# Reading the interface between a minibinder and a thioredoxin domain

The target was a thioredoxin domain-containing protein: MSRLRTPPGPDERFQGPRDAPVILVEYGDYQCPYCGQAYWEVKQLQQRMGPRMGFVFRDFPLTQAHPQALQAAEAAHAADAQGHFWRMHDLLFENQDRLERSGLLALAEALTLDLDRFRADLDSHRFEERVRRDFMDGVRSGVNGTPTFFANGHRHDGPFDARTLLEALTGGLGASR

The starting binder had 63 residues: MPETTDIITRTRAPYPGALPDRLLREPGVTLIAASDDGSFYRFQDADGNILNVRLLRPDEPAR

Structure prediction before any mutation:
């Protein structure tokens, strides 16, 4: 079973505590419909686990099938440069039918981002290399499609509903405690 | 240190060749070998790591 080659780093965006006893890493694609489904399952899981779980999202755009995935990933990082990664991440998955440039600008406006800065970041492809680094890190960890989850560094091969992911993170110990 | 990664396509790819198609476009990634039937690709990344991508048919067991 593949293991995560690149553990979450100090500069990585965590949702939840960095010292949480369990860590879920997702390689995902904002244009992937299965990743859109997984987004809601992860939200449910986060509500159940609270501070016991940390979550990391990494980009894995398969651009031949998902032509807007790269620019959506760049938008999340441009929002991160203004302190709003997770808010933009949420909006991107909640608005998967609006990922062309005008849609991305509307989402940035809804977050009250500096639109001139956001627009400049997108037009210069400022964050493209960061997205490509995530992609190649995923490939080196054996990722071949999205969503792919690693539960405590172990690749999760199976359904990604919240209950199944909980079992993978806890080995069932959460039920007995 | 250079490593070898074996990647087997699964149902979560948008289509079976999506990963090799994307890797063929990746700067610093070199195609080293491909099978005649398109079921296998070997790439090398810029750090020298070997990426073996095998495309399984839907009913084929992984090995």
């Amino acid at each position: 079973m593949s293991r995560l080659r690149t553990p979450p780093g100090p500069d990585e965006r965590f949702q939840g505590p960095r010292d949480a006893p369990v860590i879920l890493v997702e390689y995902g694609d904002y244009q992937c419909p299965y990743c859109g489904q997984a987004y809601w399952e992860v939200k449910q899981l986060q509500q159940r686990m609270g501070p016991r779980m940390g979550f990391v999202f990494r980009d894995f755009p398969l651009t031949q099938a998902h032509p807007q995935a790269l620019q959506a990933a760049e938008a999340a990082h441009a929002a991160d440069a203004q302190g709003h990664f997770w808010r933009m991440h949420d909006l991107l998955f909640e608005n998967q039918d609006r990922l062309e440039r005008s849609g991305l600008l509307a989402l940035a406006e809804a977050l009250t981002l500096d639109l001139d800065r956001f627009r400049a970041d997108l037009d210069s492809h400022r964050f493209e290399e960061r997205v490509r680094r995530d992609f190649m890190d995923g490939v080196r960890s054996g990722v071949n499609g999205t969503p792919t989850f690693f539960a405590n560094g172990h690749r999760h091969d199976g359904p990604f509903d919240a209950r199944t992911l909980l079992e993978a993170l806890t080995g069932g110990l959460g039920a007995s405690r | 240190m250079p490593e070898t990664t074996d990647i087997i396509t699964r149902t979560r790819a948008p289509y079976p060749g999506a990963l090799p198609d994307r890797l063929l476009r990746e700067p610093g990634v070199t195609l080293i070998a491909a099978s005649d039937d398109g079921s296998f690709y070997r790439f090398q990344d810029a750090d020298g790591n070997i990426l073996n991508v095998r495309l399984l048919r839907p009913d084929e067991p992984a090995r």

The site included a helical stretch of the target, where hydrophobic Phe135, Met136 and Val139 lay between Arg132 and Arg140, and loops around Leu62 and Asn144. The binder met it with a helix, loops and several strands. All structures and binding effects here came from computation, not experiment. Each mutant was built on and compared with the parent sequence, the best design up to that point.

## The first strand and the loop beyond it

With Thr11 to Ser and Tyr15 to Gln, both in a loop, the binder was predicted to bind worse. Position 11 had no steady contact either way. Gln15 kept tyrosine's contact with target Ala65 and added a hydrogen bond to target His66, but binder Pro14 left target Leu62 and Ala65. Such nearby losses may have outweighed the new bond.

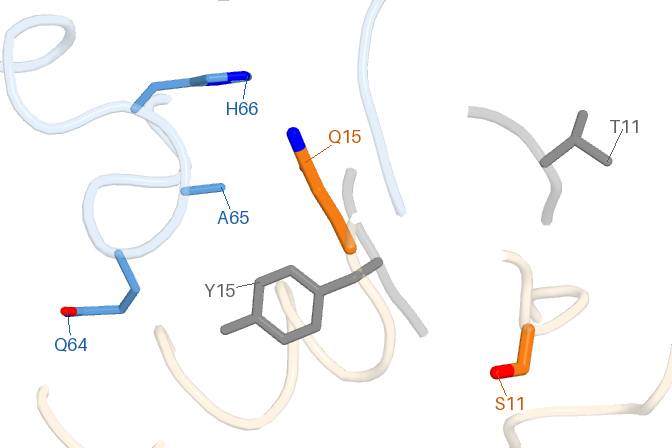
Tyr15 to Gln and Thr11 to Ser, with old side chains gray, new ones orange, and target Gln64, Ala65 and His66 blue. Throughout, dashed lines are the polar contacts of just the one model drawn; a bond that most other predictions lack is treated as absent in the text.

The strand substitutions Glu3 to Lys and Asp45 to Leu were predicted to be detrimental to binding. The acids had formed salt bridges with target Arg5 and Arg140, respectively. Lys3 only grazed Arg5, and Leu45 rested against target Met136 instead. That hydrophobic contact apparently could not replace the charge pairing.

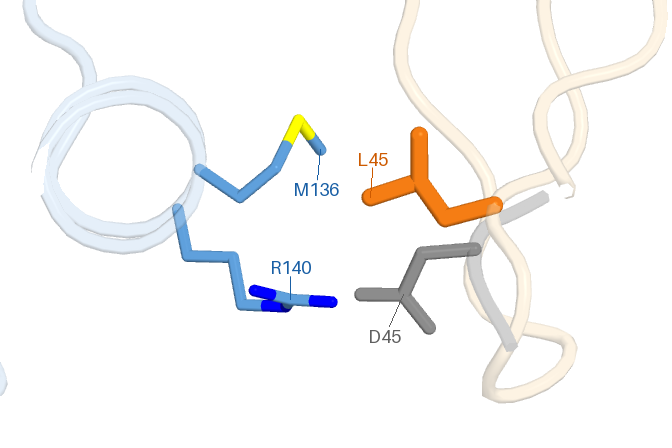
Asp45 to Leu, with target Met136 and Arg140.

For the mutant combining Arg12 to Trp, Leu19 to Glu, Asp45 to Glu and Leu51 to Ile, predicted affinity was far lower. It could not be placed reliably, so its contacts were unknown. Leu19, in the binder's helix, had lain against target Phe135 and Asn144. A carboxylate beside an aromatic ring is costly to desolvate, but the other substitutions could also have contributed.

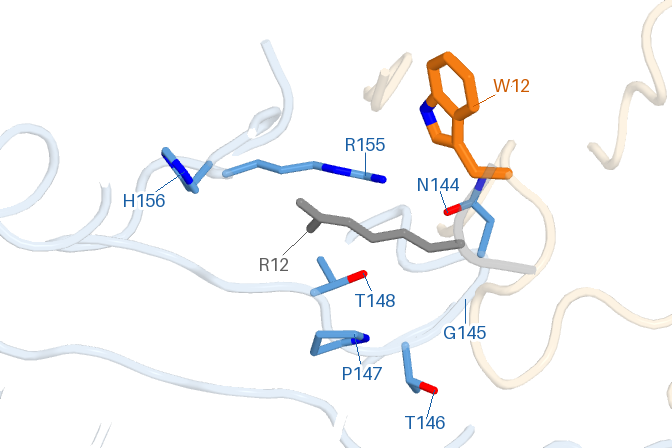
Arg12 to Trp, laid onto the parent's pose, with target residues including Gly145, Thr146 and Pro147.

## The helix and the target's loops

Gly17 to Arg with Asp21 to Glu, both in the helix, tended to leave modelled binding alone. Position 17 found no steady partner before or after, and Glu21 lay against target Gln64 as aspartate had. That contact seemed to tolerate a longer side chain.

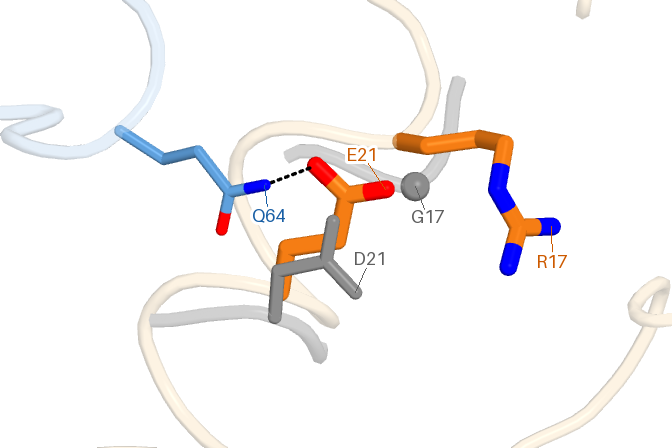
Asp21 to Glu and Gly17 to Arg, with target Gln64.

Once Ala18 to Leu and Arg22 to Met were made in the helix, the binder was expected to bind far worse. Leu18 reached target Gln64, while Met22 lacked arginine's hydrogen bond to the backbone of target Pro61. The binder shifted, and its Glu3 lost the salt bridge to target Arg5. Extra bulk at position 18 may have displaced it, although neither substitution was tested alone.

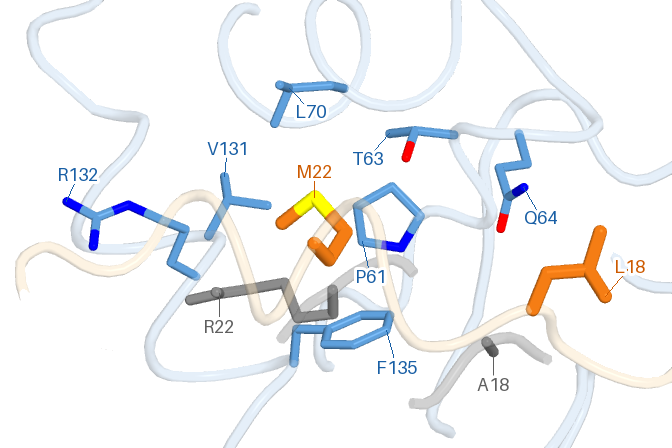
Arg22 to Met and Ala18 to Leu, with the old binder laid onto the new pose, near target Pro61, Gln64 and Phe135.

Thr5 to Glu, Arg10 to Trp, Arg12 to Ile and Asp21 to Ser were together predicted to be highly detrimental. In the parent sequence, first-strand Thr5 had hydrogen-bonded to the backbone of target Arg140, and loop residue Arg12 to those of target Pro147 and Gly158. The mutant gave no dependable complex, leaving the cause unresolved.

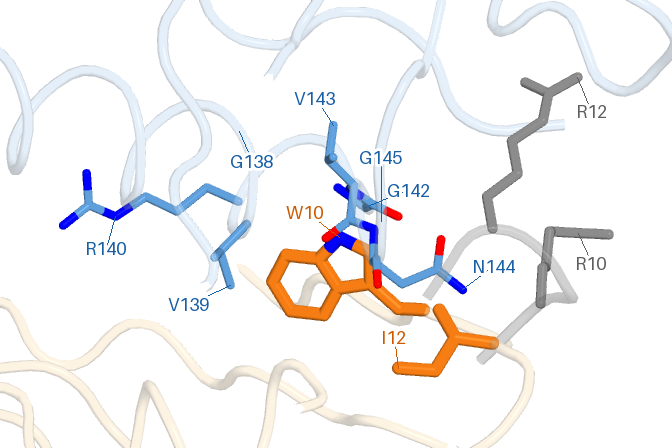
Arg12 to Ile and Arg10 to Trp, laid onto the parent's pose, with target residues including Val143, Asn144 and Gly145.

## Around target Arg140 and Asn144

Computed affinity was similar for the mutant carrying Arg10 to Asn and Arg12 to Thr. Asn10 hydrogen-bonded to target Asn144, which arginine had only brushed, while Thr12 gave up the bonds to the target's backbone. Either gain and loss balanced, or binder Arg12 mattered less than its contacts suggested.

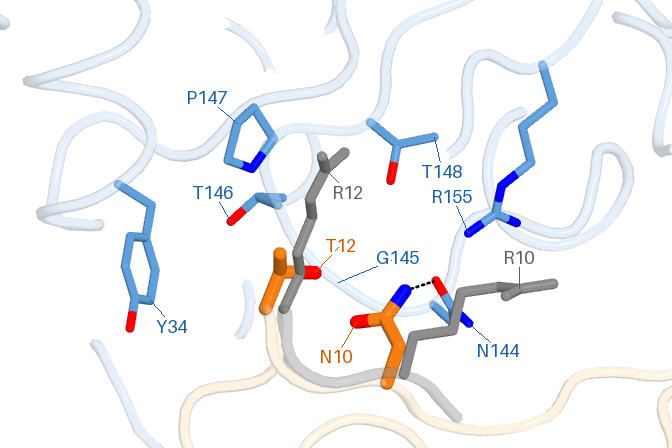
Arg12 to Thr and Arg10 to Asn, near target Tyr34, Asn144 and Thr146.

Arg12 to Asn with Leu51 to Tyr improved predicted binding, and this mutant became the parent sequence. Asn12 made no lasting contact. On the fourth strand, Leu51 had touched only target Val139, whereas Tyr51 also reached target Met136 and Arg140 and hydrogen-bonded to the latter. A broad ring tipped with a hydroxyl suits a hydrophobic patch with a polar rim, making tyrosine the plausible contributor, though it was not tested separately.

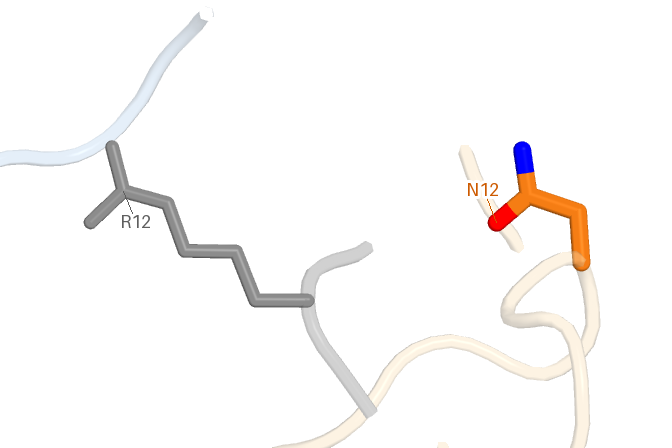
Arg12 to Asn, with the old binder laid onto the new pose and no target residue near enough to draw.

With Tyr15 to Gln and Gly17 to Arg, the binder was predicted to bind worse than the new parent sequence. Neither new side chain held a steady contact. Tyrosine's contact with target Ala65 disappeared, as did that between binder Arg22 and target Leu62, and these uncompensated losses may explain the decline.

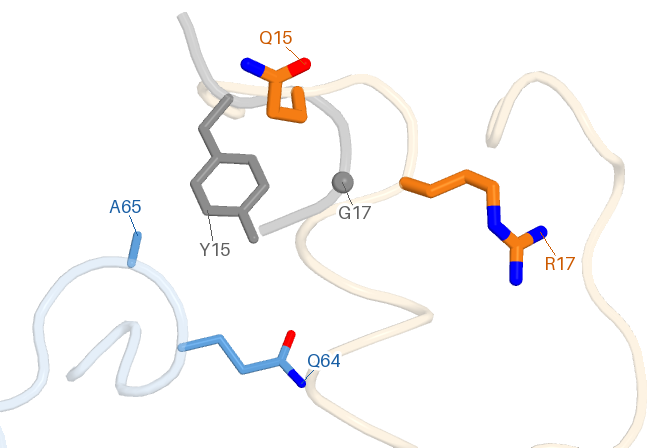
Tyr15 to Gln and Gly17 to Arg, with target Gln64 and Ala65.

Glu3 to Trp with Asp45 to Lys was expected to be severely detrimental to binding. No trustworthy arrangement emerged. The substitutions removed the acidic partners of target Arg5 and Arg140, and in the parent's pose Lys45 would probably have repelled Arg140.

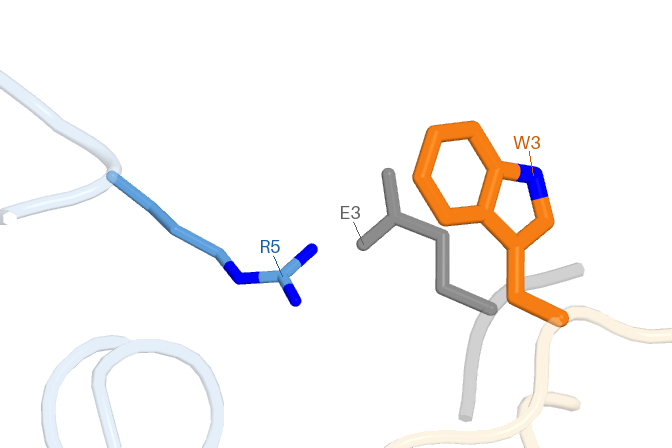
Glu3 to Trp, laid onto the parent's pose, with target Arg5.

## Between target Gln64 and Arg132

The mutant with Thr5 to Ile and Arg22 to Ala had similar predicted affinity. Ile5 only skimmed target Arg140, where threonine had rested. Ala22 still met target Phe135 but lost the hydrogen bond to target Pro61. It also removed a positive charge from beside target Arg132, which may have offset the losses.

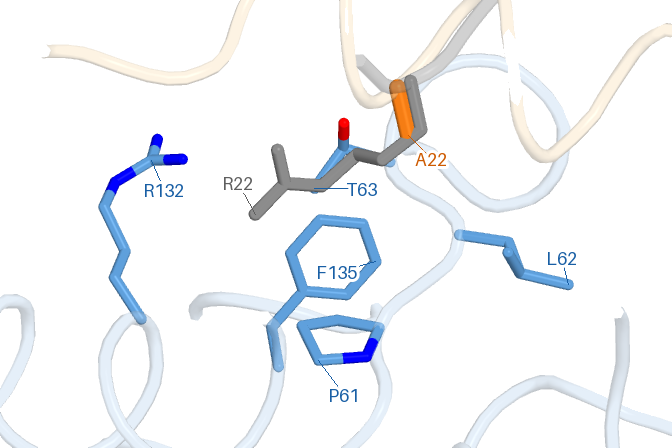
Arg22 to Ala, near target Pro61, Arg132 and Phe135.

Asp21 to Glu with Arg25 to Gln left modelled binding about the same. Glu21 stayed against target Gln64, while Gln25, a helical turn further along, lost arginine's hydrogen bond to it. That bond appeared dispensable, perhaps because water can satisfy the same polar groups.

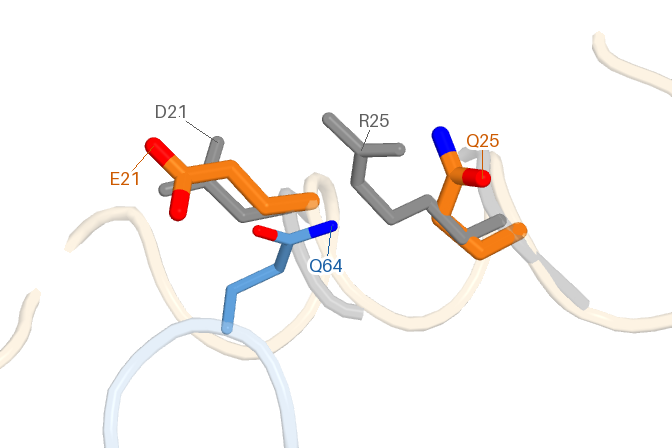
Arg25 to Gln and Asp21 to Glu, with target Gln64.

When Glu26 to Lys and Asp45 to Pro were made, the binder was predicted to bind far worse, and its position became uncertain. Glu26, in the loop after the helix, had paired with target Arg132, and Asp45 with target Arg140. Lysine would reverse the first attraction, while proline would remove the second and might distort the third strand.

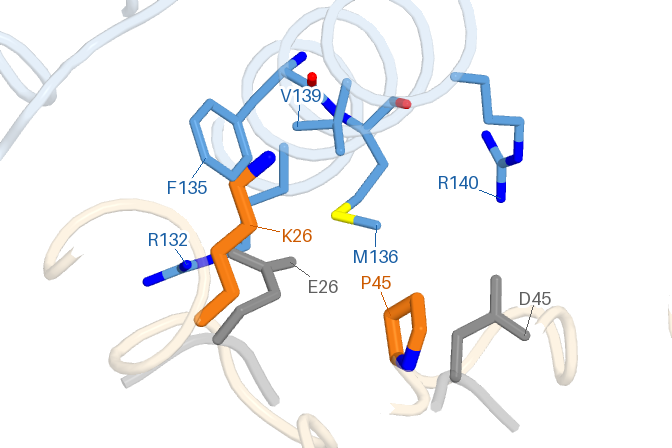
Glu26 to Lys and Asp45 to Pro, laid onto the parent's pose, near target Arg132, Met136 and Arg140.

Asp6 to Glu, Tyr15 to Gln, Asp21 to Glu and Leu24 to Lys were together predicted to be beneficial, and all were carried forward. Positions 6 and 24, in the first strand and helix, had no steady target contact, and Glu21 remained against target Gln64. This time Gln15 met target Leu62 and hydrogen-bonded to target Thr146, including its backbone. Those bonds may have helped, but glutamine had appeared in poorer mutants too, so any benefit seemed to depend on its surroundings.

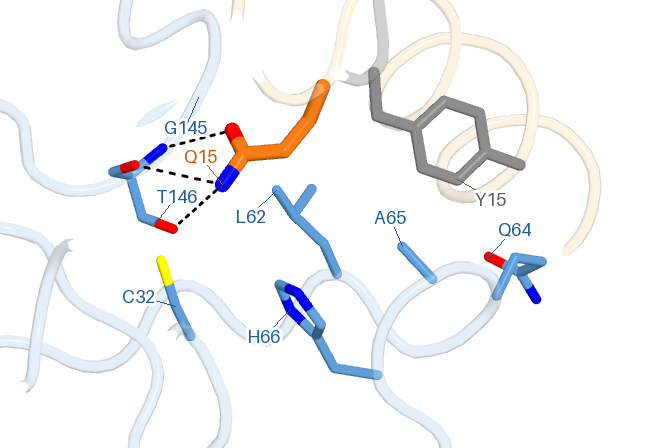
Tyr15 to Gln, with target residues including Leu62, Ala65 and Thr146.

Computed affinity was higher for Gln15 to Asp with Arg22 to Ala, and this mutant became the parent sequence. Asp15 surrendered the bonds to target Thr146 and only grazed target Ala65. Ala22 fitted against target Leu62 and Phe135 without placing a like charge near target Arg132, and binder Glu26 gained contact with Phe135. Relief of repulsion may have contributed, but Ala22 had earlier been part of a neutral mutant, so it could not take sole credit.

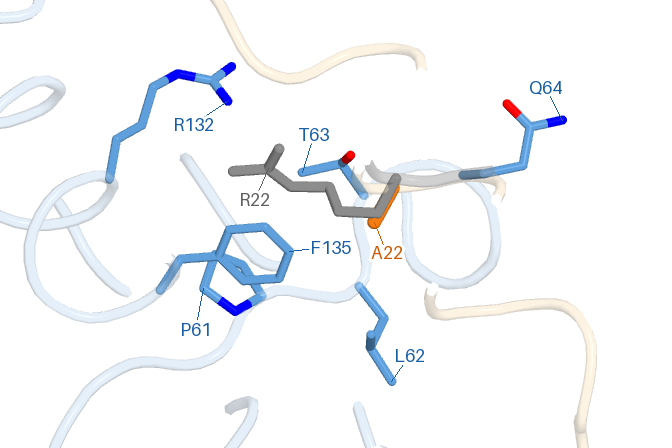
Arg22 to Ala, near target Leu62, Arg132 and Phe135.

Glu21 to Lys with Arg25 to Met tended to leave predicted binding unchanged. Both helix positions still lay against target Gln64, although methionine could not keep arginine's hydrogen bond. Glutamine is uncharged, which may explain why even a charge reversal was tolerated beside it.

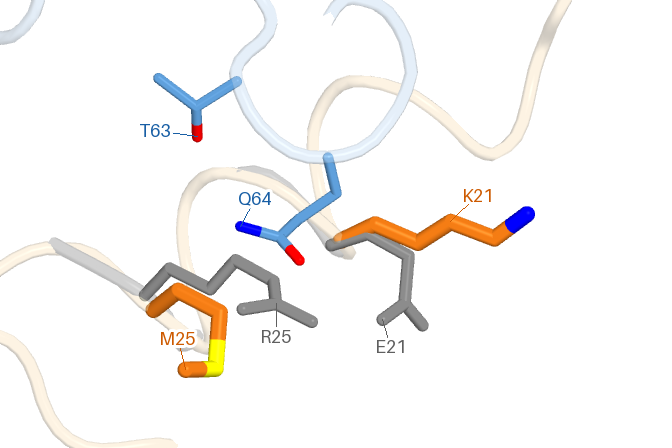
Arg25 to Met and Glu21 to Lys, with target Thr63 and Gln64.

## The helix face over target Phe135

With Glu3 to Pro and Leu19 to Phe, the binder was expected to bind worse. Phe19 kept leucine's contacts with target Phe60, Phe135 and Asn144 and added Val139. However, binder Leu23 lost contact with Phe135, and Pro3 could not form the salt bridge to target Arg5. Crowding by the ring, the missing charge, or both could have been responsible.

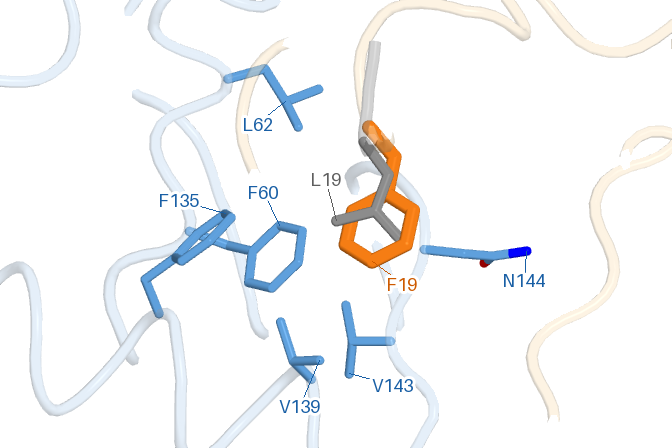
Leu19 to Phe, near target Phe60, Phe135, Val139 and Asn144.

Leu23 to Tyr with Glu26 to Asp was predicted to be strongly detrimental. Leu23 had sat against target Phe135 and Met136, and Glu26 had touched both while pairing with target Arg132. Tyrosine may have been too bulky or aspartate too short, but there was no reliable structure to distinguish these explanations.

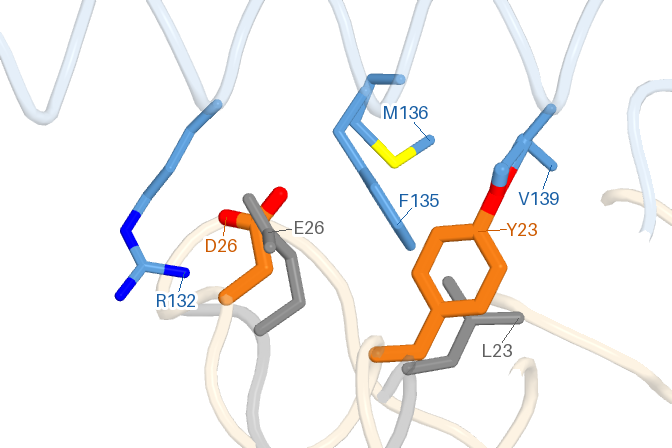
Glu26 to Asp and Leu23 to Tyr, laid onto the parent's pose, with target Arg132, Phe135, Met136 and Val139.

## The interface as a whole

The best design overall was: MPETTEIITRTNAPDPGALPEALKREPGVTLIAASDDGSFYRFQDADGNIYNVRLLRPDEPAR

It carried Asp6 to Glu, Arg12 to Asn, Tyr15 to Asp, Asp21 to Glu, Arg22 to Ala, Leu24 to Lys and Leu51 to Tyr. It was predicted to bind far better than the starting binder, with a confidently modelled interface.

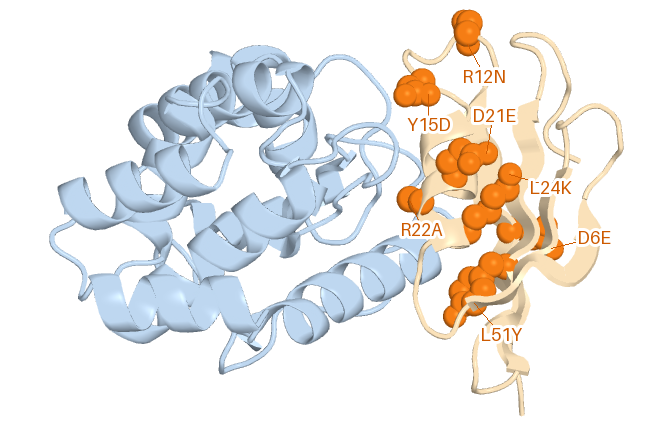
The final complex, with the target pale blue, the binder pale orange, and side chains that differ from the start as orange spheres.

The predictions favored a hydrophobic center over target Phe135, Met136 and Val139, supplied by binder Ile7, Leu19, Leu23, Val29 and Tyr51, with the tyrosine also bonding to target Arg140. Small alanines at binder positions 18 and 22 fitted against target Leu62, and the backbone of binder Ile8 hydrogen-bonded to target Asn144.

Around that center, they favored acids facing the target's arginines: binder Glu3 for Arg5, Glu26 for Arg132 and Asp45 for Arg140. Every mutant that altered one of these acids fared worse, though always with other substitutions present. Binder positions 21 and 25 were permissive, position 12 did not need arginine, and position 15 depended on context. The predictions argued against removing, reversing or resizing the paired acids and, less certainly, against adding bulk at binder positions 18, 19 and 23.